# Editing an antibody around a tyrosine of HypA

A tyrosine on a helix sits in the middle of this site on HypA, a hydrogenase maturation factor from Corynebacterium. Facing it are the loops of a designed antibody Fv. All structures and binding changes here are computed, with nothing measured at the bench.

Target: MASNLPIRVGDVHEVALATQLAAVVKRAAQGRPVARINVEIGALRQVVPASLHYAWRFVSRETSLEDSELALEFLPCIIRCDCGFEGGMNGEYSVLCPECGRPGTVIQGEEFRVIDIEVLRSR

Starting design: VH: EVQLVQSGAEVKKPGSSVKVSCKASGGTLSNYALSWVRQAPGQGLEWMGVIWVSPDYTNYAQKFQGRVTITADESTSTAYMELSSLRSEDTAVYYCAREKYGYLGFGYWGQGTLVTVSS VL: NFMLTQPHSVSESPGKTVTISCTRSSIDFDIYFVQWYQQRPGSAPTTVIFESKKRPSGVPDRFSGSIDSSSNSASLTISGLKTEDEADYYCQSFDISADVDVFGGGTKLTVL

H: and L: mark the antibody's heavy and light chains, and unprefixed residues belong to the target. Numbering is sequential along each chain.

The tyrosine is Y54. In the starting model, H:L104, L:I31, L:F33, L:F94 and L:I96 surround it, while CDR-H2 covers the patch around P49. Each mutant is compared with the best design so far, the parent, and replaces it only by ranking higher.

## L:D99E

The L:D99E mutant is predicted to bind more strongly than the starting design. This CDR-L3 side chain keeps its charge, grows by one methylene and still rests against V48. The gains lie elsewhere: H:Y32 hydrogen-bonds to E69, L:E51 forms a salt bridge with R57, and L:K54 packs against E66. The benefit may therefore come from a shift in how the antibody sits. This mutant becomes the parent.

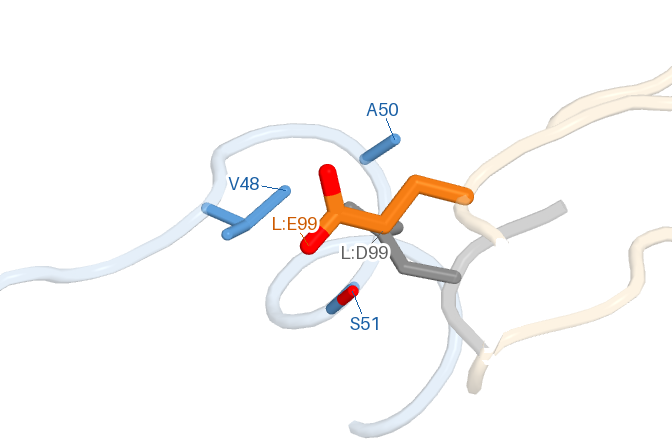
L:D99E near V48, A50 and S51, with the old side chain gray, the new one orange and target residues blue. Each close-up shows one of several predicted models, with close polar atoms joined by dashes; the discussion ignores those that don't recur across predictions.

## H:Y101P/L:D28E

H:Y101P/L:D28E seems to help predicted binding a great deal. In CDR-H3, proline settles against E69, and the backbone hydrogen bond to R57 passes from H:Y101 to H:G102. In CDR-L1, L:E28 grazes I7 where aspartate had no lasting contact, while L:I31 leaves Y54. Proline may steady its loop by restricting the backbone, but neither edit is tested alone. Both carry forward.

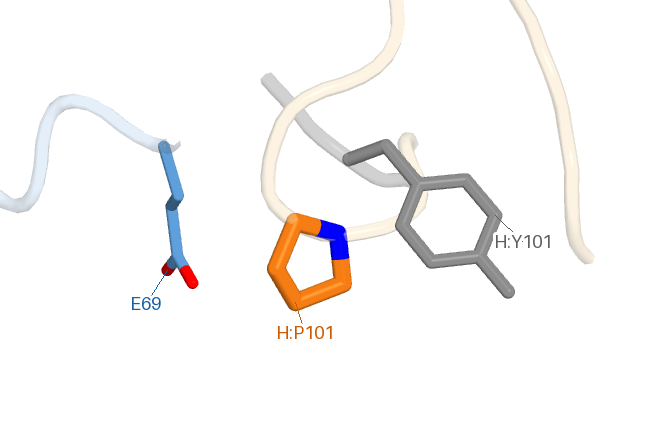
H:Y101P beside E69, with the old binder overlaid on the new pose.

## L:F33V

When L:F33V enters the parent, modelled binding declines sharply. The CDR-L1 phenylalanine spans Y54, R57, F58 and R61, whereas valine reaches only the two aromatics. H:W52 also loses A50. New hydrogen bonds to Y54 and the return of L:I31 do not compensate, suggesting that the broad ring against the arginines matters. The parent stays.

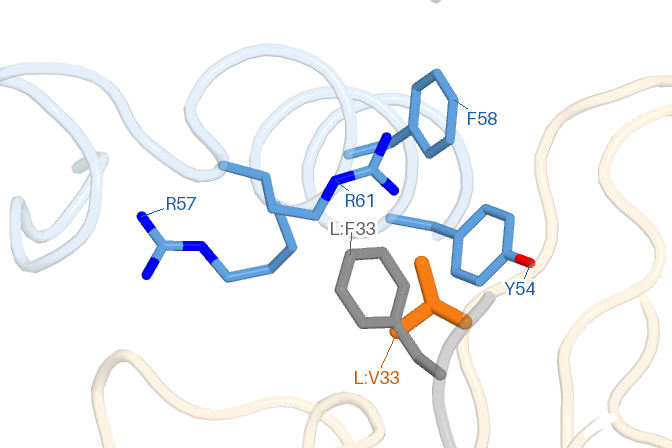
L:F33V among Y54, R57, F58 and R61.

## L:Y32N

Built from the same parent, L:Y32N is the weaker binder in the prediction. This CDR-L1 tyrosine leans on F58, while the smaller, polar asparagine only brushes Y54, F58 and R61. Lost aromatic packing is a plausible cost in this parent.

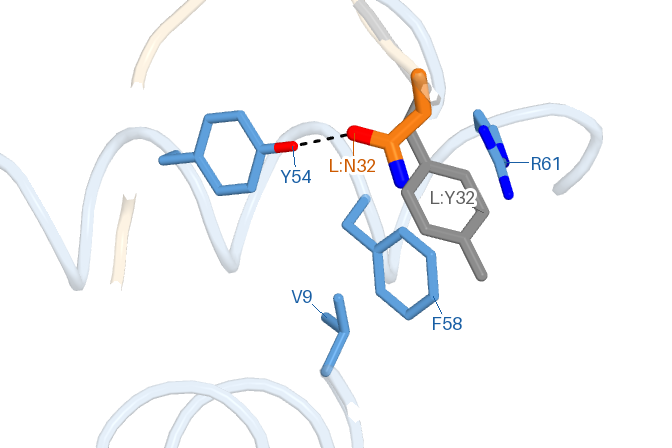
L:Y32N with V9, Y54, F58 and R61.

## L:I96L

With L:I96L, the antibody's computed hold on HypA is essentially unchanged. Both isomers contact V12, S51 and Y54 from CDR-L3, so the branching of the side chain appears unimportant. Elsewhere, L:E51 approaches the similarly charged E66. Isoleucine stays.

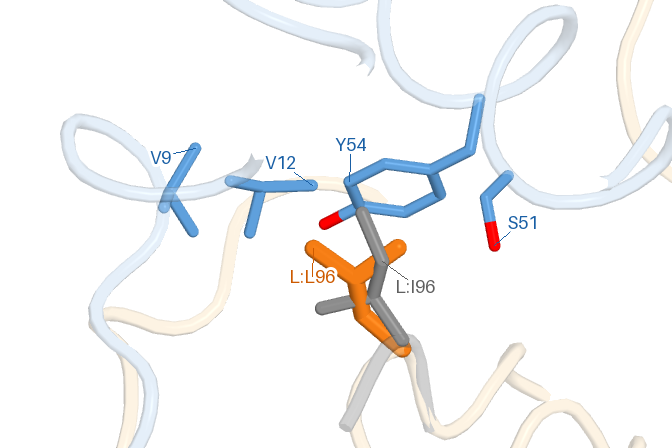
L:I96L near V9, V12, S51 and Y54.

## H:S54W

H:S54W is expected to bind more weakly than the parent. The CDR-H2 serine hardly reaches F74, whereas tryptophan lies against F74 and P76 and hydrogen-bonds to the F74 backbone. These added contacts do not explain the decline, and the edit is dropped.

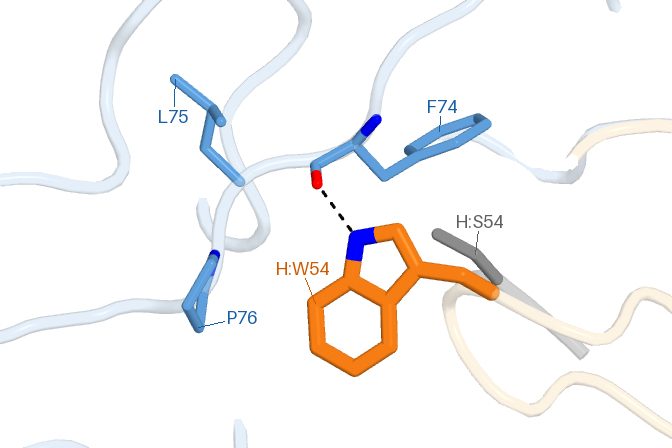
H:S54W beside F74, L75 and P76.

## L:F29I

L:F29I looks binding-neutral in the model. The CDR-L1 phenylalanine touches I7, and isoleucine makes no consistent target contact. That interaction appears dispensable, though the edit offers no gain and is not kept.

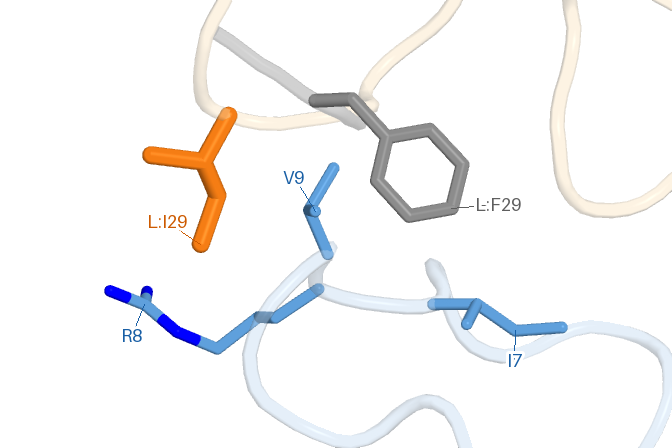
L:F29I near I7, R8 and V9.

## L:Y32W

When L:Y32W is introduced, predicted binding declines. Tryptophan gives up the tyrosine's packing against F58 and only skims Y54. Being aromatic is apparently not enough, perhaps because the larger ring fits poorly. Tyrosine remains.

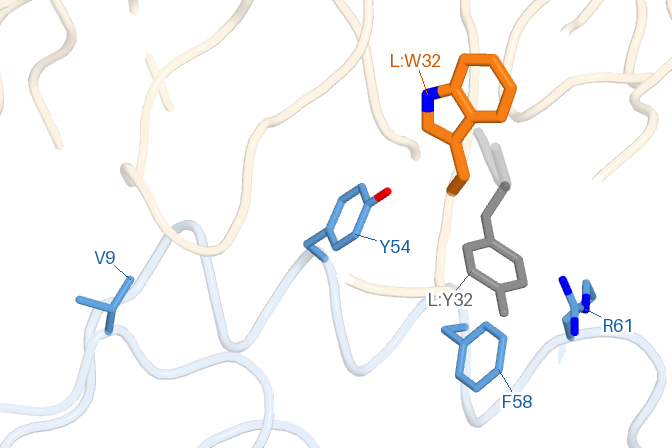
L:Y32W with V9, Y54, F58 and R61.

## H:L104G

Against its parent, H:L104G is computed to be the weaker binder. The CDR-H3 leucine lies across Y54 and R57, while glycine keeps just a faint contact with R57. H:E99 gains a hydrogen bond to H53, and L:I31 and L:F33 add contacts with Y54, but here these seem not to replace the missing side chain. The edit is set aside.

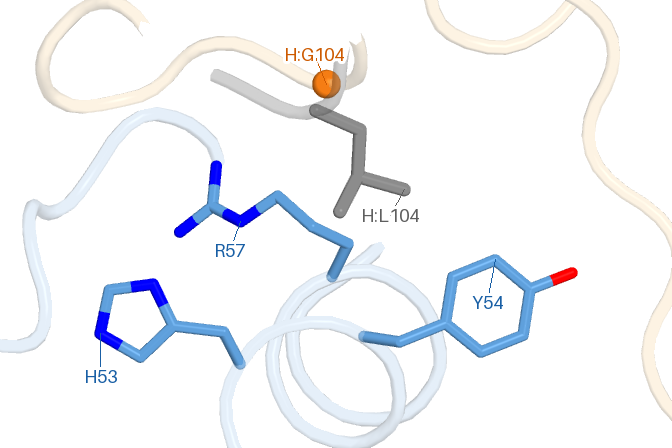
H:L104G facing H53, Y54 and R57.

## H:A33G

With H:A33G, the modelled hold on the target tightens. Neither alanine nor glycine makes lasting contact with HypA from this CDR-H1 position, so the contacts offer no explanation. Removing the methyl group might let nearby loops settle differently. This mutant is the new parent.

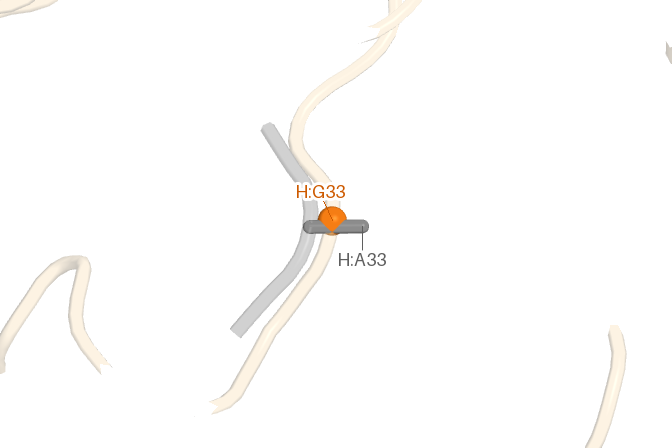
H:A33G, with no target residue close enough to draw.

## H:P55I/H:Y57W

The H:P55I/H:Y57W mutant is predicted to bind more weakly than the new parent. Both CDR-H2 positions keep their partners, P49 and F74 for the first and V48 and P49 for the second, while L:F29 loses I7. Extra bulk or the loss of proline's rigidity could be responsible, but the pair does not separate them. Neither edit is kept.

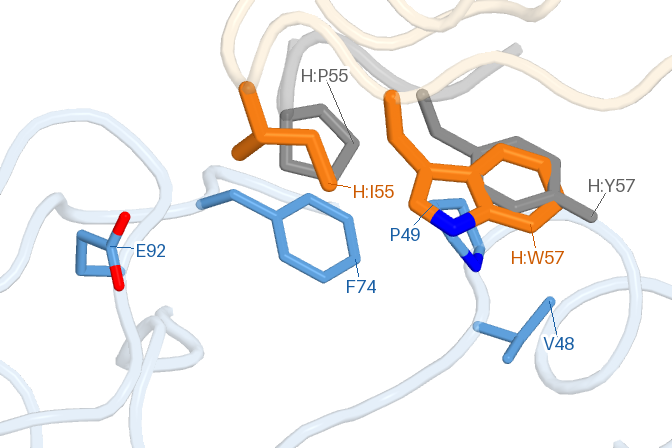
H:P55I/H:Y57W around V48, P49, F74 and E92.

## L:F94L/L:E99N

L:F94L/L:E99N seems to hurt computed binding. In CDR-L3, leucine retains Y54 but loses the ring's contacts with A50 and S51. Asparagine keeps V48 and adds a hydrogen bond to S51. Farther away, CDR-L1 gains polar contacts with I7 and R8, and L:K54 nears the positive R57. Either reduced packing or the lost negative charge could contribute, and both edits are dropped.

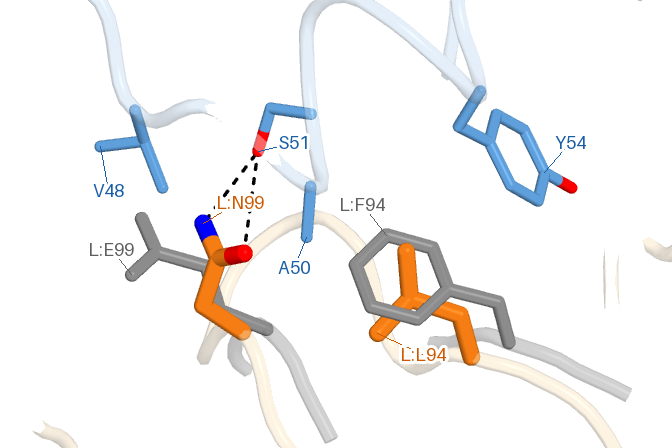
L:F94L/L:E99N with V48, A50, S51 and Y54.

## H:P55N/L:I96M

When H:P55N/L:I96M is introduced, predicted binding holds steady. Asparagine preserves the proline's contacts with P49 and F74, and methionine adds V15 to V12, S51 and Y54. H:N31 gains backbone partners in L70 and L72, but L:F29 loses I7, and L:Y32 loses F58 and R61. The gains and losses may cancel, and the parent stays.

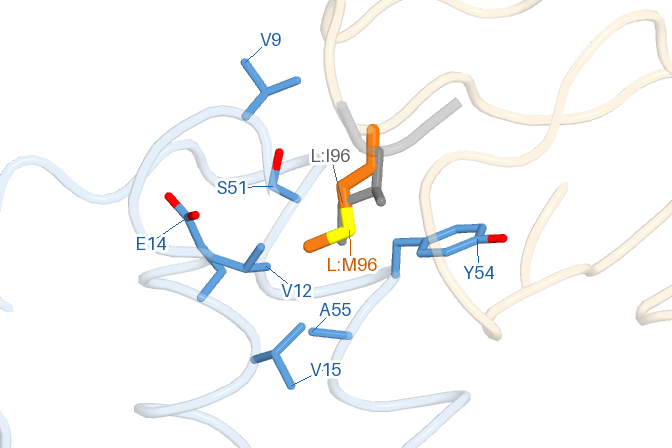
L:I96M with neighbors including V12, V15, S51 and Y54.

## H:Y32R

H:Y32R is modelled as neither stronger nor weaker than the parent. In CDR-H1, arginine turns a glancing contact with E69 into a salt bridge. However, H:P101 loses E69, H:G102 and L:E51 lose contacts with R57, and L:K54 approaches that arginine. The bridge appears to be an even trade, and is not carried forward.

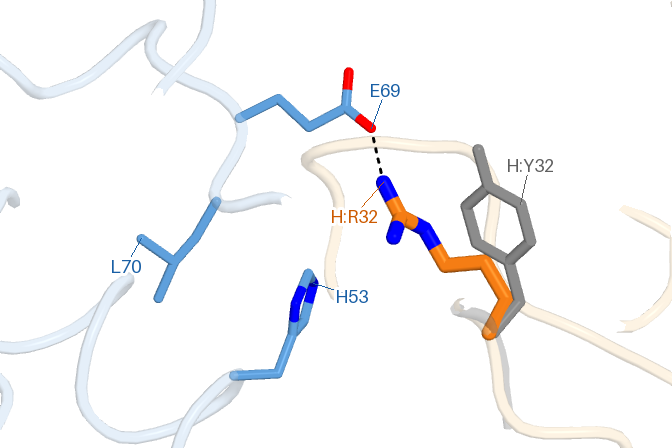
H:Y32R near H53, E69 and L70.

## L:Y32N with H:G33 in place

With L:Y32N in the current parent, the predicted hold is about the same. Tyrosine now packs against V9, F58 and R61, and asparagine exchanges this for a hydrogen bond to R61. That bond, absent in the earlier asparagine mutant, may explain why the edit is tolerated here. Tyrosine is retained.

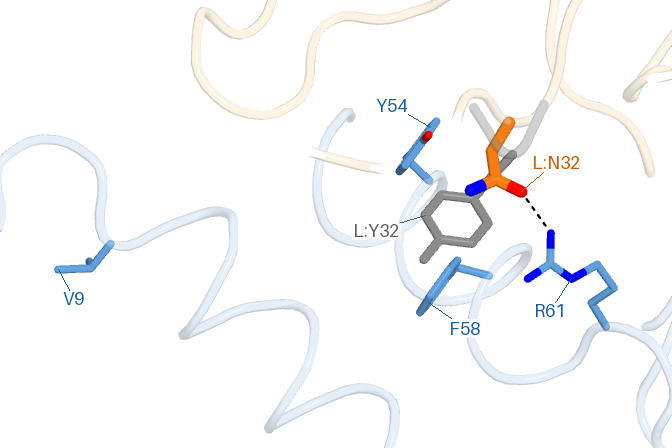
L:Y32N beside V9, Y54, F58 and R61.

## H:L104G with H:G33 in place

This time H:L104G is expected to bind on par with the parent. Glycine again loses Y54 and scarcely reaches R57, and L:Y32 leaves F58 and R61. Meanwhile H:N31 engages A71 and L72, and H:Y32 meets E69. These CDR-H1 contacts may compensate, so the leucine's value appears to depend on its surroundings. The parent is unchanged.

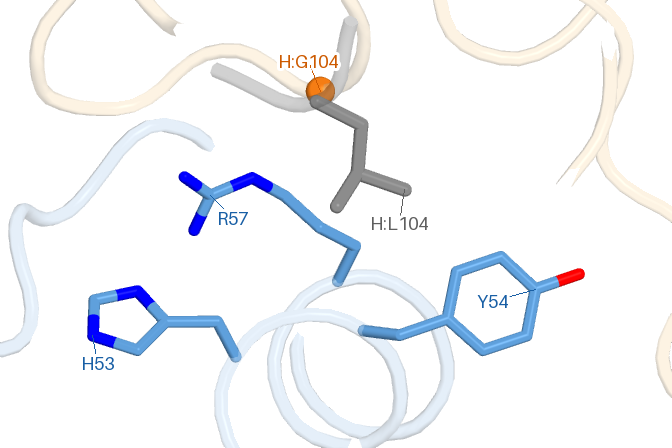
H:L104G near H53, Y54 and R57.

## L:Y32R

L:Y32R seems to hurt binding in the model. Arginine keeps F58 but loses packing against V9 and R61, and places its positive charge near R8 and R61. L:K54 also nears R57. Repulsion is a likely cause, and the edit is dropped.

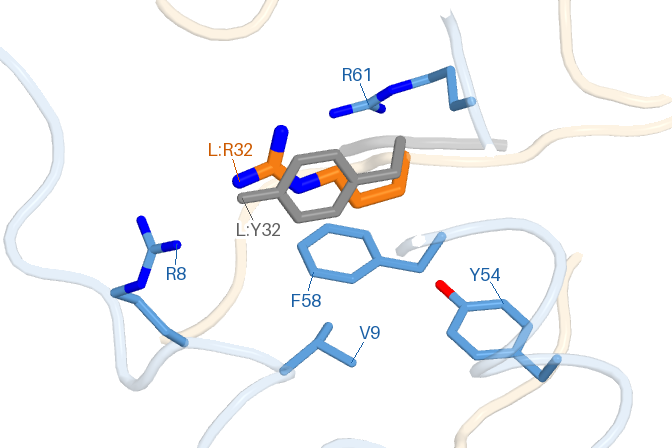
L:Y32R among R8, V9, Y54, F58 and R61.

## L:D28E/L:D99E/H:A33G/H:Y101P

The best design of the series carries L:D28E/L:D99E/H:A33G/H:Y101P. Its predicted binding ranks far above the start, and its interface is modelled with confidence.

Sequence: VH: EVQLVQSGAEVKKPGSSVKVSCKASGGTLSNYGLSWVRQAPGQGLEWMGVIWVSPDYTNYAQKFQGRVTITADESTSTAYMELSSLRSEDTAVYYCAREKPGYLGFGYWGQGTLVTVSS VL: NFMLTQPHSVSESPGKTVTISCTRSSIEFDIYFVQWYQQRPGSAPTTVIFESKKRPSGVPDRFSGSIDSSSNSASLTISGLKTEDEADYYCQSFDISAEVDVFGGGTKLTVL

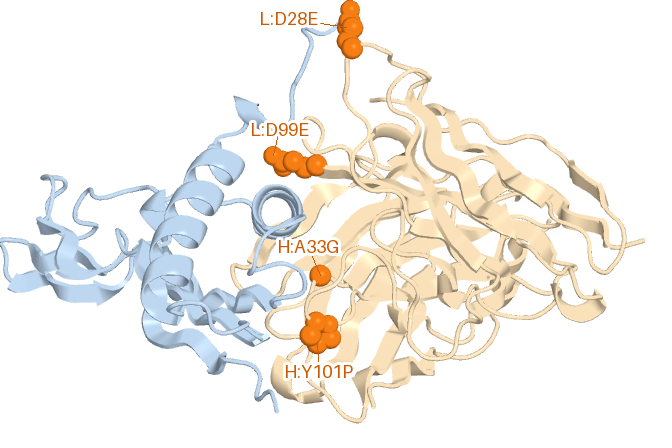
The whole complex, with HypA pale blue, the antibody pale orange and side chains that differ from the start as orange spheres.

## What HypA wants from a binder

The predictions favor a hydrophobic collar around Y54. The clearest preference is for L:F33, whose ring also covers R57, F58 and R61. L:F94 supplies another ring, though it is changed only in a pair. L:I96 tolerates similar nonpolar side chains, and H:L104 matters in one parent but not another. Tyrosine is the safest choice at L:Y32, where tryptophan and arginine fare worse and asparagine at best ties.

Around that core, H:W52, H:P55 and H:Y57 cover the P49 patch, the H:G102 backbone hydrogen-bonds to R57, and L:K54 pairs with E66 and D67. The models also favor L:E99 beside V48, H:P101 together with L:E28, and H:G33 despite its lack of direct contact.

They disfavor shrinking L:F33 to valine, placing positive charge near R8 and R61, and the bulkier CDR-H2 replacements tried here. An added hydrogen bond or salt bridge does not by itself promise stronger predicted binding, so each needs weighing against what the rest of the interface gives up.